The starting design is a 126-residue nanobody against a cysteine-rich CPCC domain-containing protein from Alphaproteobacteria. It sits with CDR2 and the neighboring framework against the target's loops, with further contacts from CDR1 and CDR3. Every structure and binding effect described here is computed, and none is measured.

Target sequence: MDQFLFACPCCQFPTLSERGSYDICTICWWEDDGQDNETANQVWGGPNGPYSLARARTNFKRHGHMYDVGKGIDVVENPSRARKELLRYVDSVESAAKIELELLFRLLEKERLSR

Starting nanobody: DVQLVESGGGLVQAGGSLRLSCAASGFTFSNYGMYWGRQAPGKGREWVSGITDIRNLAAYASSVKGRFTISRDNAKNTLYLQMNNLKPEDTALYYCVKGGPGGAVAVNPDAGADYWGQGTQVTVSS

Folding the sequences together gives this model.
């Protein structure tokens, strides 16, 4: 298991191997173009299209991915069983909670294999 | 200028407890994830625990899970590490790290780190 992970700026789970390298968070599907808290209300375009980081965060809180309802890619709009299981765990994690890293990484791997 | 000043280390018997503090200044503390790293003599740096900026989600290395608790007080610009049931293998220089923008919870103390403190020594005797 690679332990070199950063929290995604959208969902806050440790899914990124590097900040600002256009890696895709496989939980919320935010593609990390380097936006941060100070630029969160801006729409930068590019891989995240019309979504600011702030809007992506609101969408994630509401339905588990960065997109407006019905506007996401197939992976998020038609989730596999493994992705539903991953999102159930993700949704269970309250603010100020502990992330169970081994469980999270196992769920992420199952979801990856289901695609 | 960013400054991170660790304190609270010391010599403690196995099974004991310590609480580390990291006083931060020179940046908007609440906008950044923070984490603790440690380095034992003759070994590489090890990520210990991190806490994110927006949701305050915490993560722990398997070697310390259940024994250590990370927390932050944004009003005091201070990061904490409560260490319980200390073991000789916890002996190390402990340092706090300001994460990059956007709330890093890095599992590699060198990756994405903007700034590190000088560290506080924790020595656990058997």
């Amino acid at each position: 298991m690679d332990q070199f992970l950063f929290a995604c700026p959208c969902c806050q789970f440790p899914t990124l191997s590097e900040r600002g390298s256009y890696d895709i968070c496989t939980i919320c599907w935010w593609e990390d173009d380097g936006q941060d808290n100070e630029t969160a209300n801006q729409v930068w375009g590019g891989p995240n299209g019309p979504y600011s980081l702030a809007r992506a965060r609101t969408n994630f809180k509401r339905h588990g991915h960065m997109y407006d309802v019905g506007k996401g890619i197939d992976v998020v709009e038609n989730p596999s069983r493994a992705r539903k299981e991953l999102l159930r765990y993700v949704d269970s994690v309250e603010s100020a909670a502990k992330i169970e890293l081994e469980l999270l990484f196992r769920l992420l791997e199952k979801e990856r294999l289901s695609r | 200028d960013v400054q991170l000043v660790e304190s609270g280390g010391g010599l403690v018997q196995a099974g004991g407890s310590l609480r580390l503090s990291c006083a931060a200044s020179g940046f908007t503390f609440s906008n950044y994830g923070m984490y603790w790293g440690r380095q034992a003599p003759g070994k590489g740096r090890e990520w210990v625990s991190g806490i994110t900026d927006i949701r305050n989600l915490a993560a722990y290395a398997s070697s310390v899970k259940g024994r250590f608790t990370i927390s932050r007080d944004n009003a005091k610009n201070t990061l904490y590490l409560q260490m319980n049931n200390l073991k000789p293998e916890d002996t190390a220089l402990y340092y706090c790290v300001k994460g990059g923008p956007g709330g890093a919870v890095a599992v590699n103390p060198d990756a994405g780190a903007d700034y590190w403190g000088q560290g506080t020594q924790v020595t656990v005797s058997s």

Numbering is sequential along each chain and follows no antibody scheme. The binder's CDR2 gathers around the target's Gln12 and pairs backbone to backbone with its Ala97 and Ile99, while the binder's Lys65 forms a salt bridge to the target's Glu100. Substitutions are always in the binder, and the baseline is the best design so far.

Round 1 tries R55L in CDR2. Arg55 hydrogen-bonds to the backbone of the target's Cys11, Val93 and Ala96, and both bonds to and lies against its Gln12. The substitution keeps predicted affinity at about baseline and is not adopted. Leucine retains only the Gln12 contacts, which suggests that the other bonds contribute little overall.

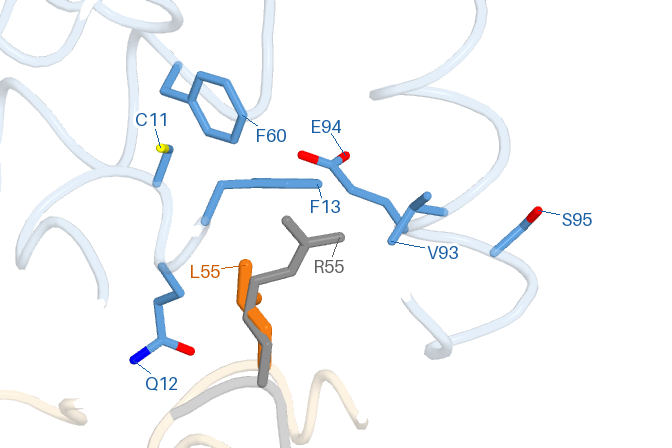
R55L near the target's Cys11, Gln12 and Val93, with the old side chain gray, the new one orange and target residues blue. Each close-up shows one of several predicted models, with close polar atoms joined by dashes; the discussion ignores those that don't recur across predictions.

Round 2 combines T52N in CDR2 with A111P in CDR3. Thr52 bonds to and rests on the target's Gln12, and Ala111 grazes its Phe6. There is reason to expect much weaker binding. Asn52 bonds to the Gln12 backbone and Pro111 has no steady contact. The binder's Asp53 and Ile54 lose their bonds to Gln12, which may outweigh a new salt bridge from Arg55 to the target's Glu94.

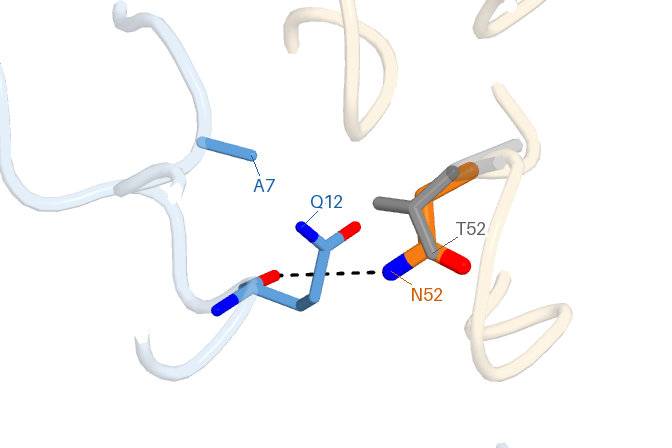
T52N beside the target's Ala7 and Gln12.

Round 3 pairs R55H with V107P in CDR3. Arg55 has its bonds around the target's Gln12, and Val107 lies against the target's Gln3 and Phe4. The pair sharply weakens predicted affinity. His55 only brushes Ala97, and Pro107 keeps just Phe4. Losing the Gln12 contacts that leucine preserved is a plausible cause, though neither substitution is tested alone.

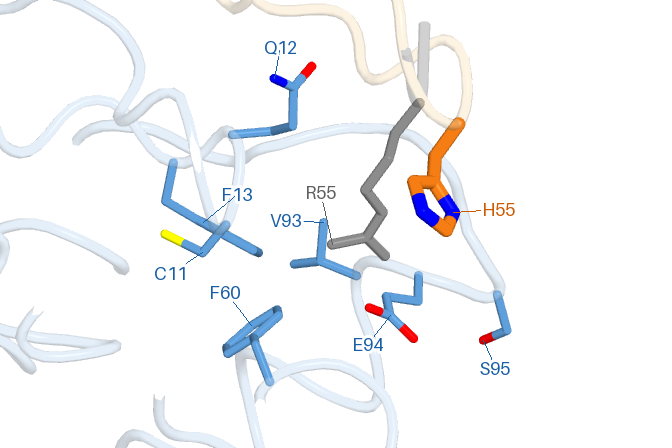
R55H near the target's Cys11, Gln12 and Val93.

Round 4 makes I54P in CDR2 and G112F in CDR3. Ile54 bonds through its backbone to the target's Gln12 and leans on its Arg57, while Gly112 skims its Phe6. The combination is likely a setback. Pro54 still meets Arg57, but its bond to Gln12 disappears, as does Asp53's, and Phe112 finds no lasting partner. Proline has no backbone NH to donate, which may explain the loss.

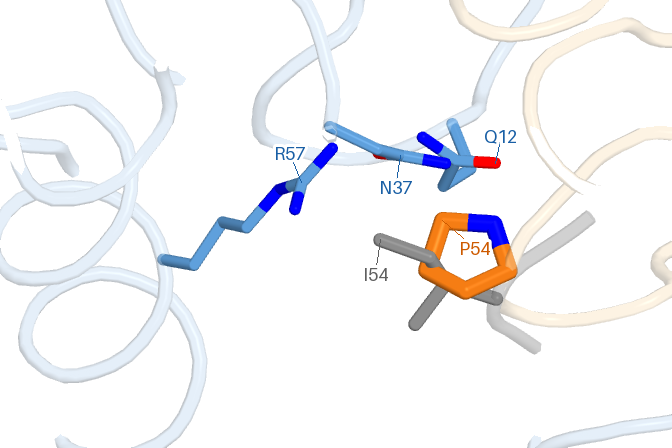
I54P among the target's Gln12, Asn37 and Arg57.

Round 5 tries R55D, reversing the charge of the arginine that bonds to the backbone of the target's Cys11 and Val93. The binder's modelled hold is far weaker, and no reliable pose emerges. A short carboxylate is presumably ill suited to a site near backbone carbonyls and the target's Glu94.

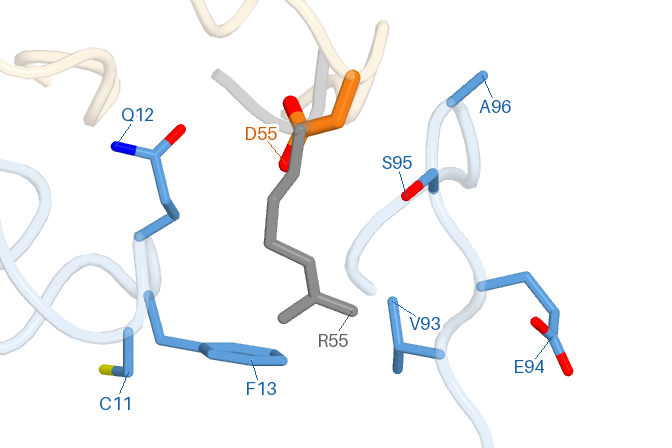
R55D laid onto the baseline pose, near the target's Cys11, Val93 and Glu94.

Round 6 tries N56P in CDR2, where Asn56 makes only glancing contact with the target's Ala96 and Ala97. Predicted affinity falls below baseline. Pro56 still grazes Ala97, but the binder's Asp53 loses its bond to the target's Gln12, so the rigid ring may distort the loop.

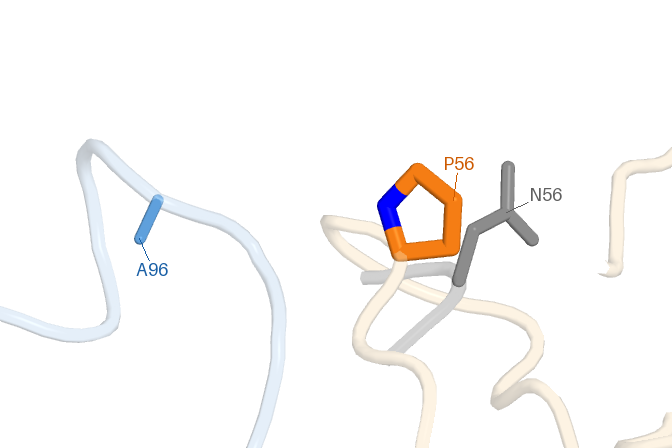
N56P next to the target's Ala96.

Round 7 joins R55D with L57Y in CDR2. Beside Arg55 and its backbone partners, the binder's Leu57 nestles among the target's Gln12, Phe13, Val93 and Ile99. Binding is expected to be far weaker, and the complex cannot be placed with confidence. R55D does this by itself, so little is learned about tyrosine.

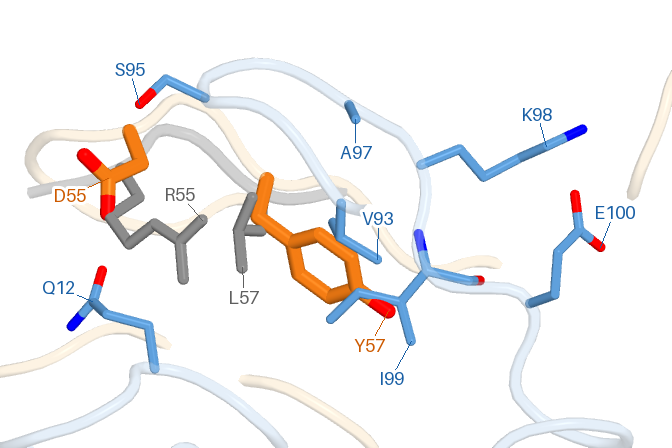
L57Y and R55D laid onto the baseline pose, near the target's Gln12, Val93 and Ile99.

Round 8 combines D53K in CDR2 with G102H in CDR3. Asp53 hydrogen-bonds to the target's Gln12 and Asn37, and Gly102 lightly touches its Ala7, Pro9, Gln12 and Arg19. Predicted affinity drops steeply, with no dependable pose. Lysine cannot accept hydrogen bonds as aspartate does, a possible cause, but histidine's share is unknown.

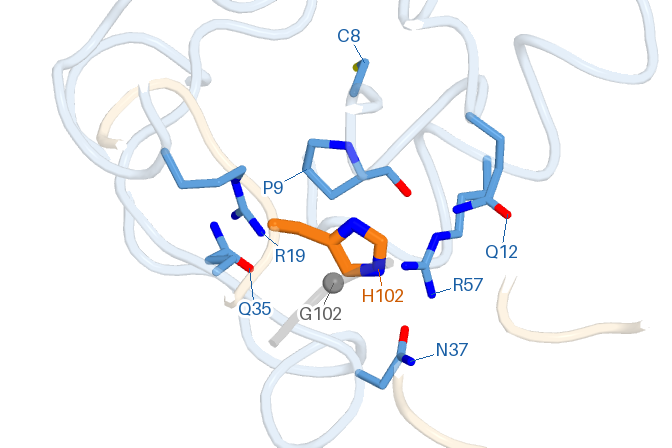
G102H laid onto the baseline pose, near the target's Pro9, Gln12 and Arg19.

Round 9 makes N31K in CDR1 and G112I. Asn31 bonds through its backbone to the target's Asn37, and Gly112 sits at the edge of its Phe6. This is likely a major setback. Lys31 keeps the bond, Ile112 rests on Phe6, and the binder's Arg55 gains a salt bridge to Glu94. However, the binder's Arg55 and Leu57 both stop packing against Gln12, which may cost more than those gains provide.

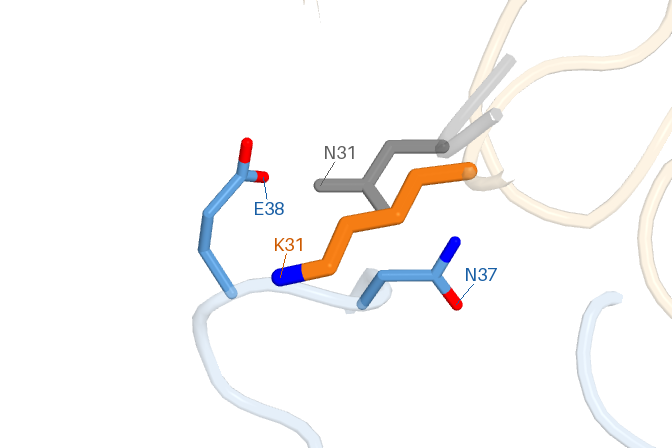
N31K beside the target's Asn37 and Glu38.

Round 10 tries R55W, replacing the arginine that lies on the target's Gln12 and bonds to its nearby backbone. The modelled hold is stronger, and this variant becomes the baseline. Trp55 keeps the backbone bond to Gln12 and spreads across the target's Cys10, Cys11, Gln12, Arg57, Phe60 and Lys61. The broad ring probably buries surface that arginine and leucine leave uncovered.

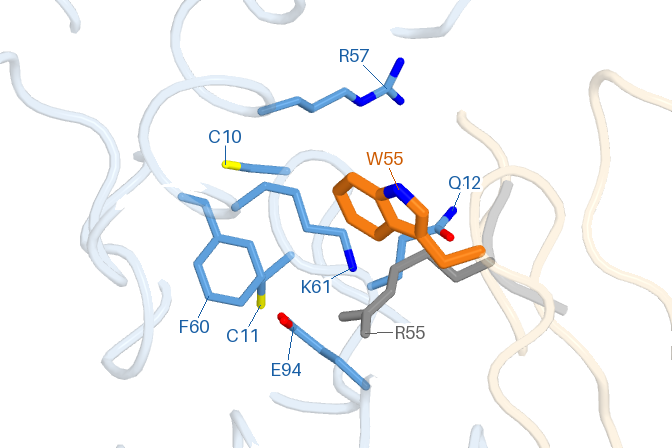
R55W among the target's Cys10, Cys11, Gln12, Arg57, Phe60 and Lys61.

Round 11 makes D53N on the Trp55 baseline, where Asp53 bonds to the target's Gln12 and Asn37. The substitution greatly lowers predicted affinity. Asn53 keeps Gln12 but loses Asn37. The two side chains are nearly the same shape, so the carboxylate's charge and paired acceptor oxygens appear to matter.

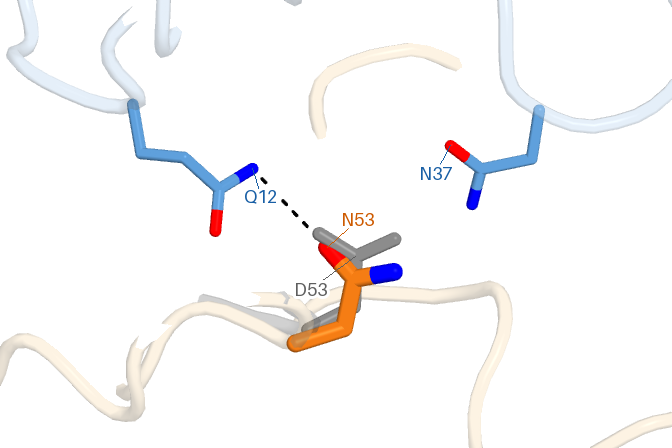
D53N beside the target's Gln12 and Asn37.

Round 12 tries N31G. In this baseline, Asn31 lies against the target's Asn37 as well as bonding to it through the backbone. There is reason to expect weaker binding. Glycine retains the bond but not the packing, and it may also loosen CDR1.

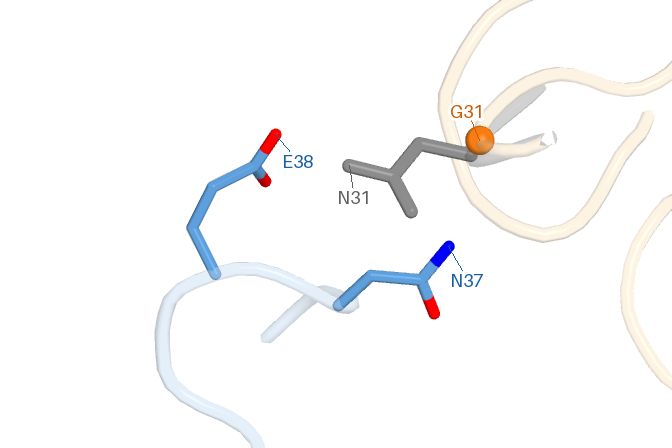
N31G beside the target's Asn37 and Glu38.

Round 13 pairs D53Q with G102Y. Asp53 bridges the target's Gln12 and Asn37, and Gly102 just reaches its Pro9. Predicted affinity is far weaker, and the pose is uncertain. Since even asparagine is poorly tolerated at 53, losing the aspartate could suffice, leaving tyrosine's effect open.

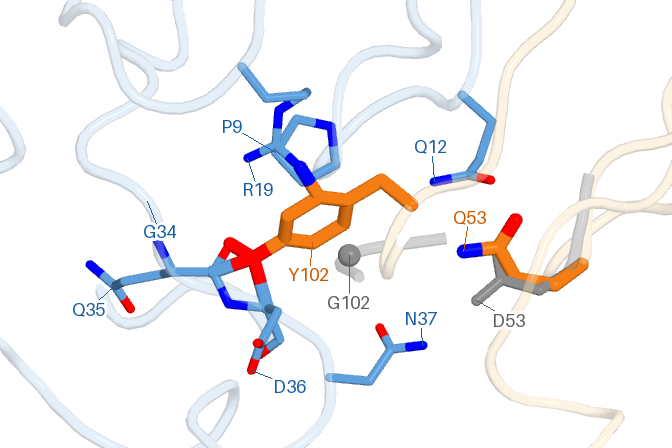
G102Y and D53Q near the target's Pro9, Gln12, Arg19 and Asn37.

Round 14 tries A111T, at an alanine with no consistent target contact in this baseline. It is likely a wash and is not kept. Threonine reaches the target's Phe6, but this small peripheral contact seems to add little.

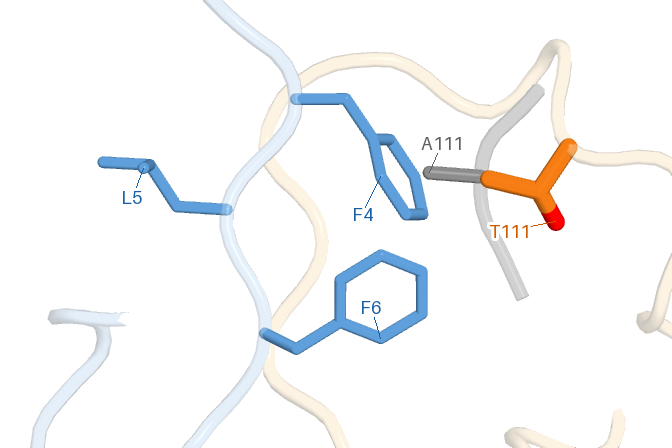
A111T near the target's Phe4, Leu5 and Phe6.

Round 15 tries I54R. Ile54 rests on the target's Gln12 and Arg57, with a backbone bond to Gln12. The modelled hold is much weaker. Arg54 keeps these contacts but brings a positive charge close to Arg57, and the binder's Trp55 loses its bond to Gln12. Repulsion probably unsettles the loop.

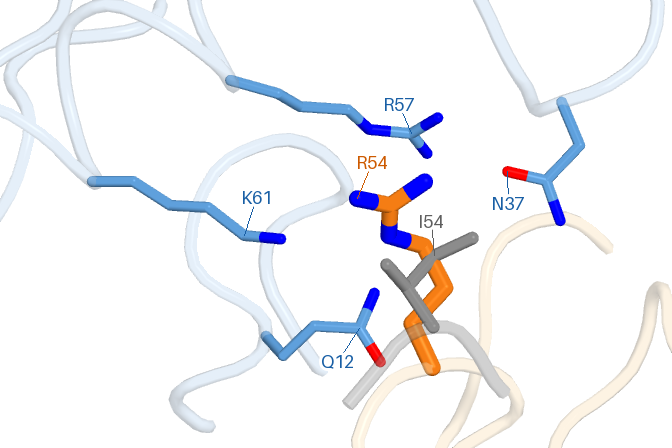
I54R near the target's Gln12, Arg57 and Lys61.

Round 16 tries P101G in CDR3, where Pro101 makes a backbone bond to the target's Arg19. Predicted affinity stays near baseline, and proline is retained. Glycine merely brushes the target's Arg19 and Asp36, so the bond appears dispensable.

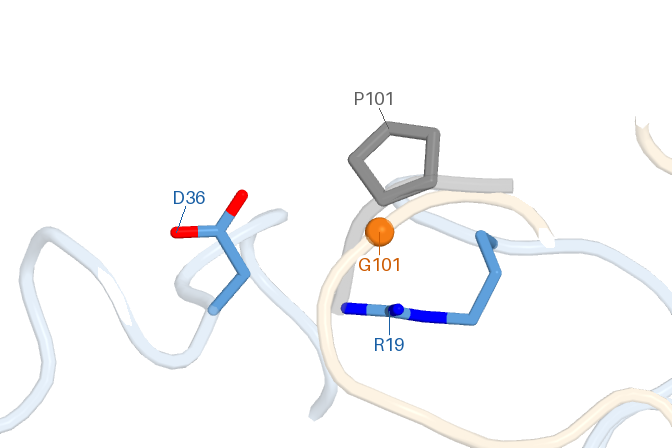
P101G beside the target's Arg19 and Asp36.

Round 17 combines N56Y with G102R. Asn56 grazes the target's Ala97, and Gly102 its Pro9. Binding is expected to be weaker. Tyr56 skims Gln12 and Ala97, Arg102 lies against the target's Arg19 with a backbone bond to it, and the binder's Val107 gains contact with Leu5. These added contacts do not explain the decline.

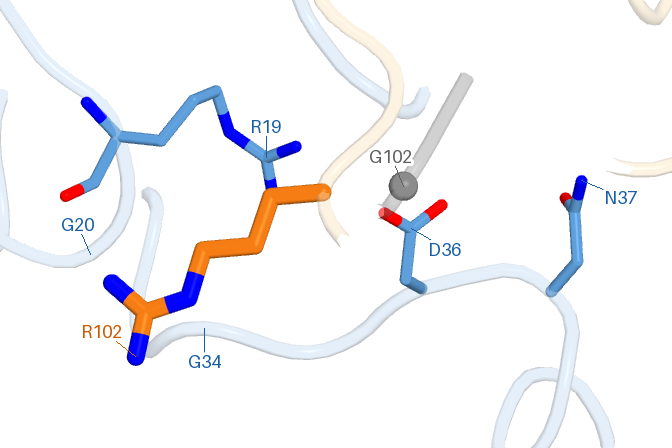
G102R near the target's Arg19, Asp36 and Asn37.

Round 18 combines W55R with G102F. Trp55 covers the target's patch around Cys11, Gln12 and Phe60, while Gly102 hardly meets its Pro9. The pair improves predicted affinity and becomes the baseline. The pose shifts: Arg55 only lies against Gln12, and Phe102 settles on the target's Ala7, Pro14 and Ile99. The binder's Trp47 and Ala104 gain contact with the target's Phe4 and Leu5 respectively, while Pro101 gives up its bond to Arg19. Burying the phenyl ring against nonpolar residues probably drives the gain.

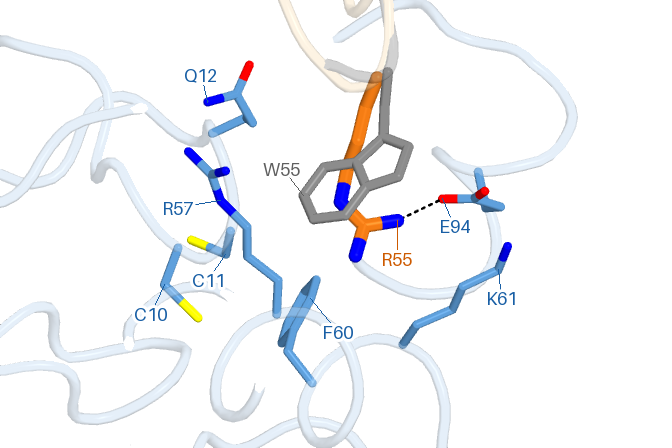
W55R among the target's Cys11, Gln12, Arg57 and Phe60.

The round 18 design is the best overall, with a confidently modelled interface and far better predicted binding than the start. Because Arg55 is restored, G102F is its only difference from the start and accounts for that gain. Trp55 and Phe102 are never tested together.

Final nanobody: DVQLVESGGGLVQAGGSLRLSCAASGFTFSNYGMYWGRQAPGKGREWVSGITDIRNLAAYASSVKGRFTISRDNAKNTLYLQMNNLKPEDTALYYCVKGGPFGAVAVNPDAGADYWGQGTQVTVSS

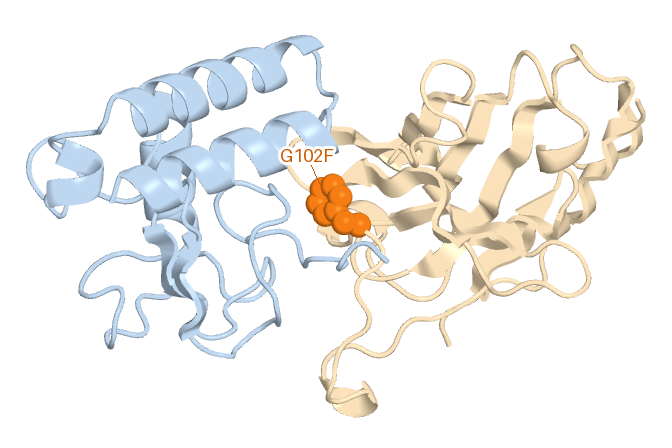
The final complex, with the target pale blue, the binder pale orange and the side chain that differs from the start as orange spheres.

For this target, the predictions favor a binder whose CDR2 stays closely fitted around the target's Gln12. That means aspartate at 53 to bridge Gln12 and Asn37, and an uncharged residue such as isoleucine at 54, beside the target's Arg57. In CDR1, asparagine at 31 is preferred to glycine for packing on Asn37. The best design also keeps Thr52 and Leu57 against Gln12, the backbone pairing of Ala58 and the salt bridge from Lys65, though none is tested alone.

The predicted gains come from aromatic side chains: above all phenylalanine at 102, against the target's Ala7, Pro14 and Ile99, or tryptophan at 55 when 102 is glycine. Position 55 also accepts arginine or leucine. The predictions argue against aspartate at 55, arginine at 54, replacing Asp53, and proline within CDR2. Added contacts with the target's Phe6 or Glu94 bring no evident benefit, particularly when contacts with Gln12 are lost along the way.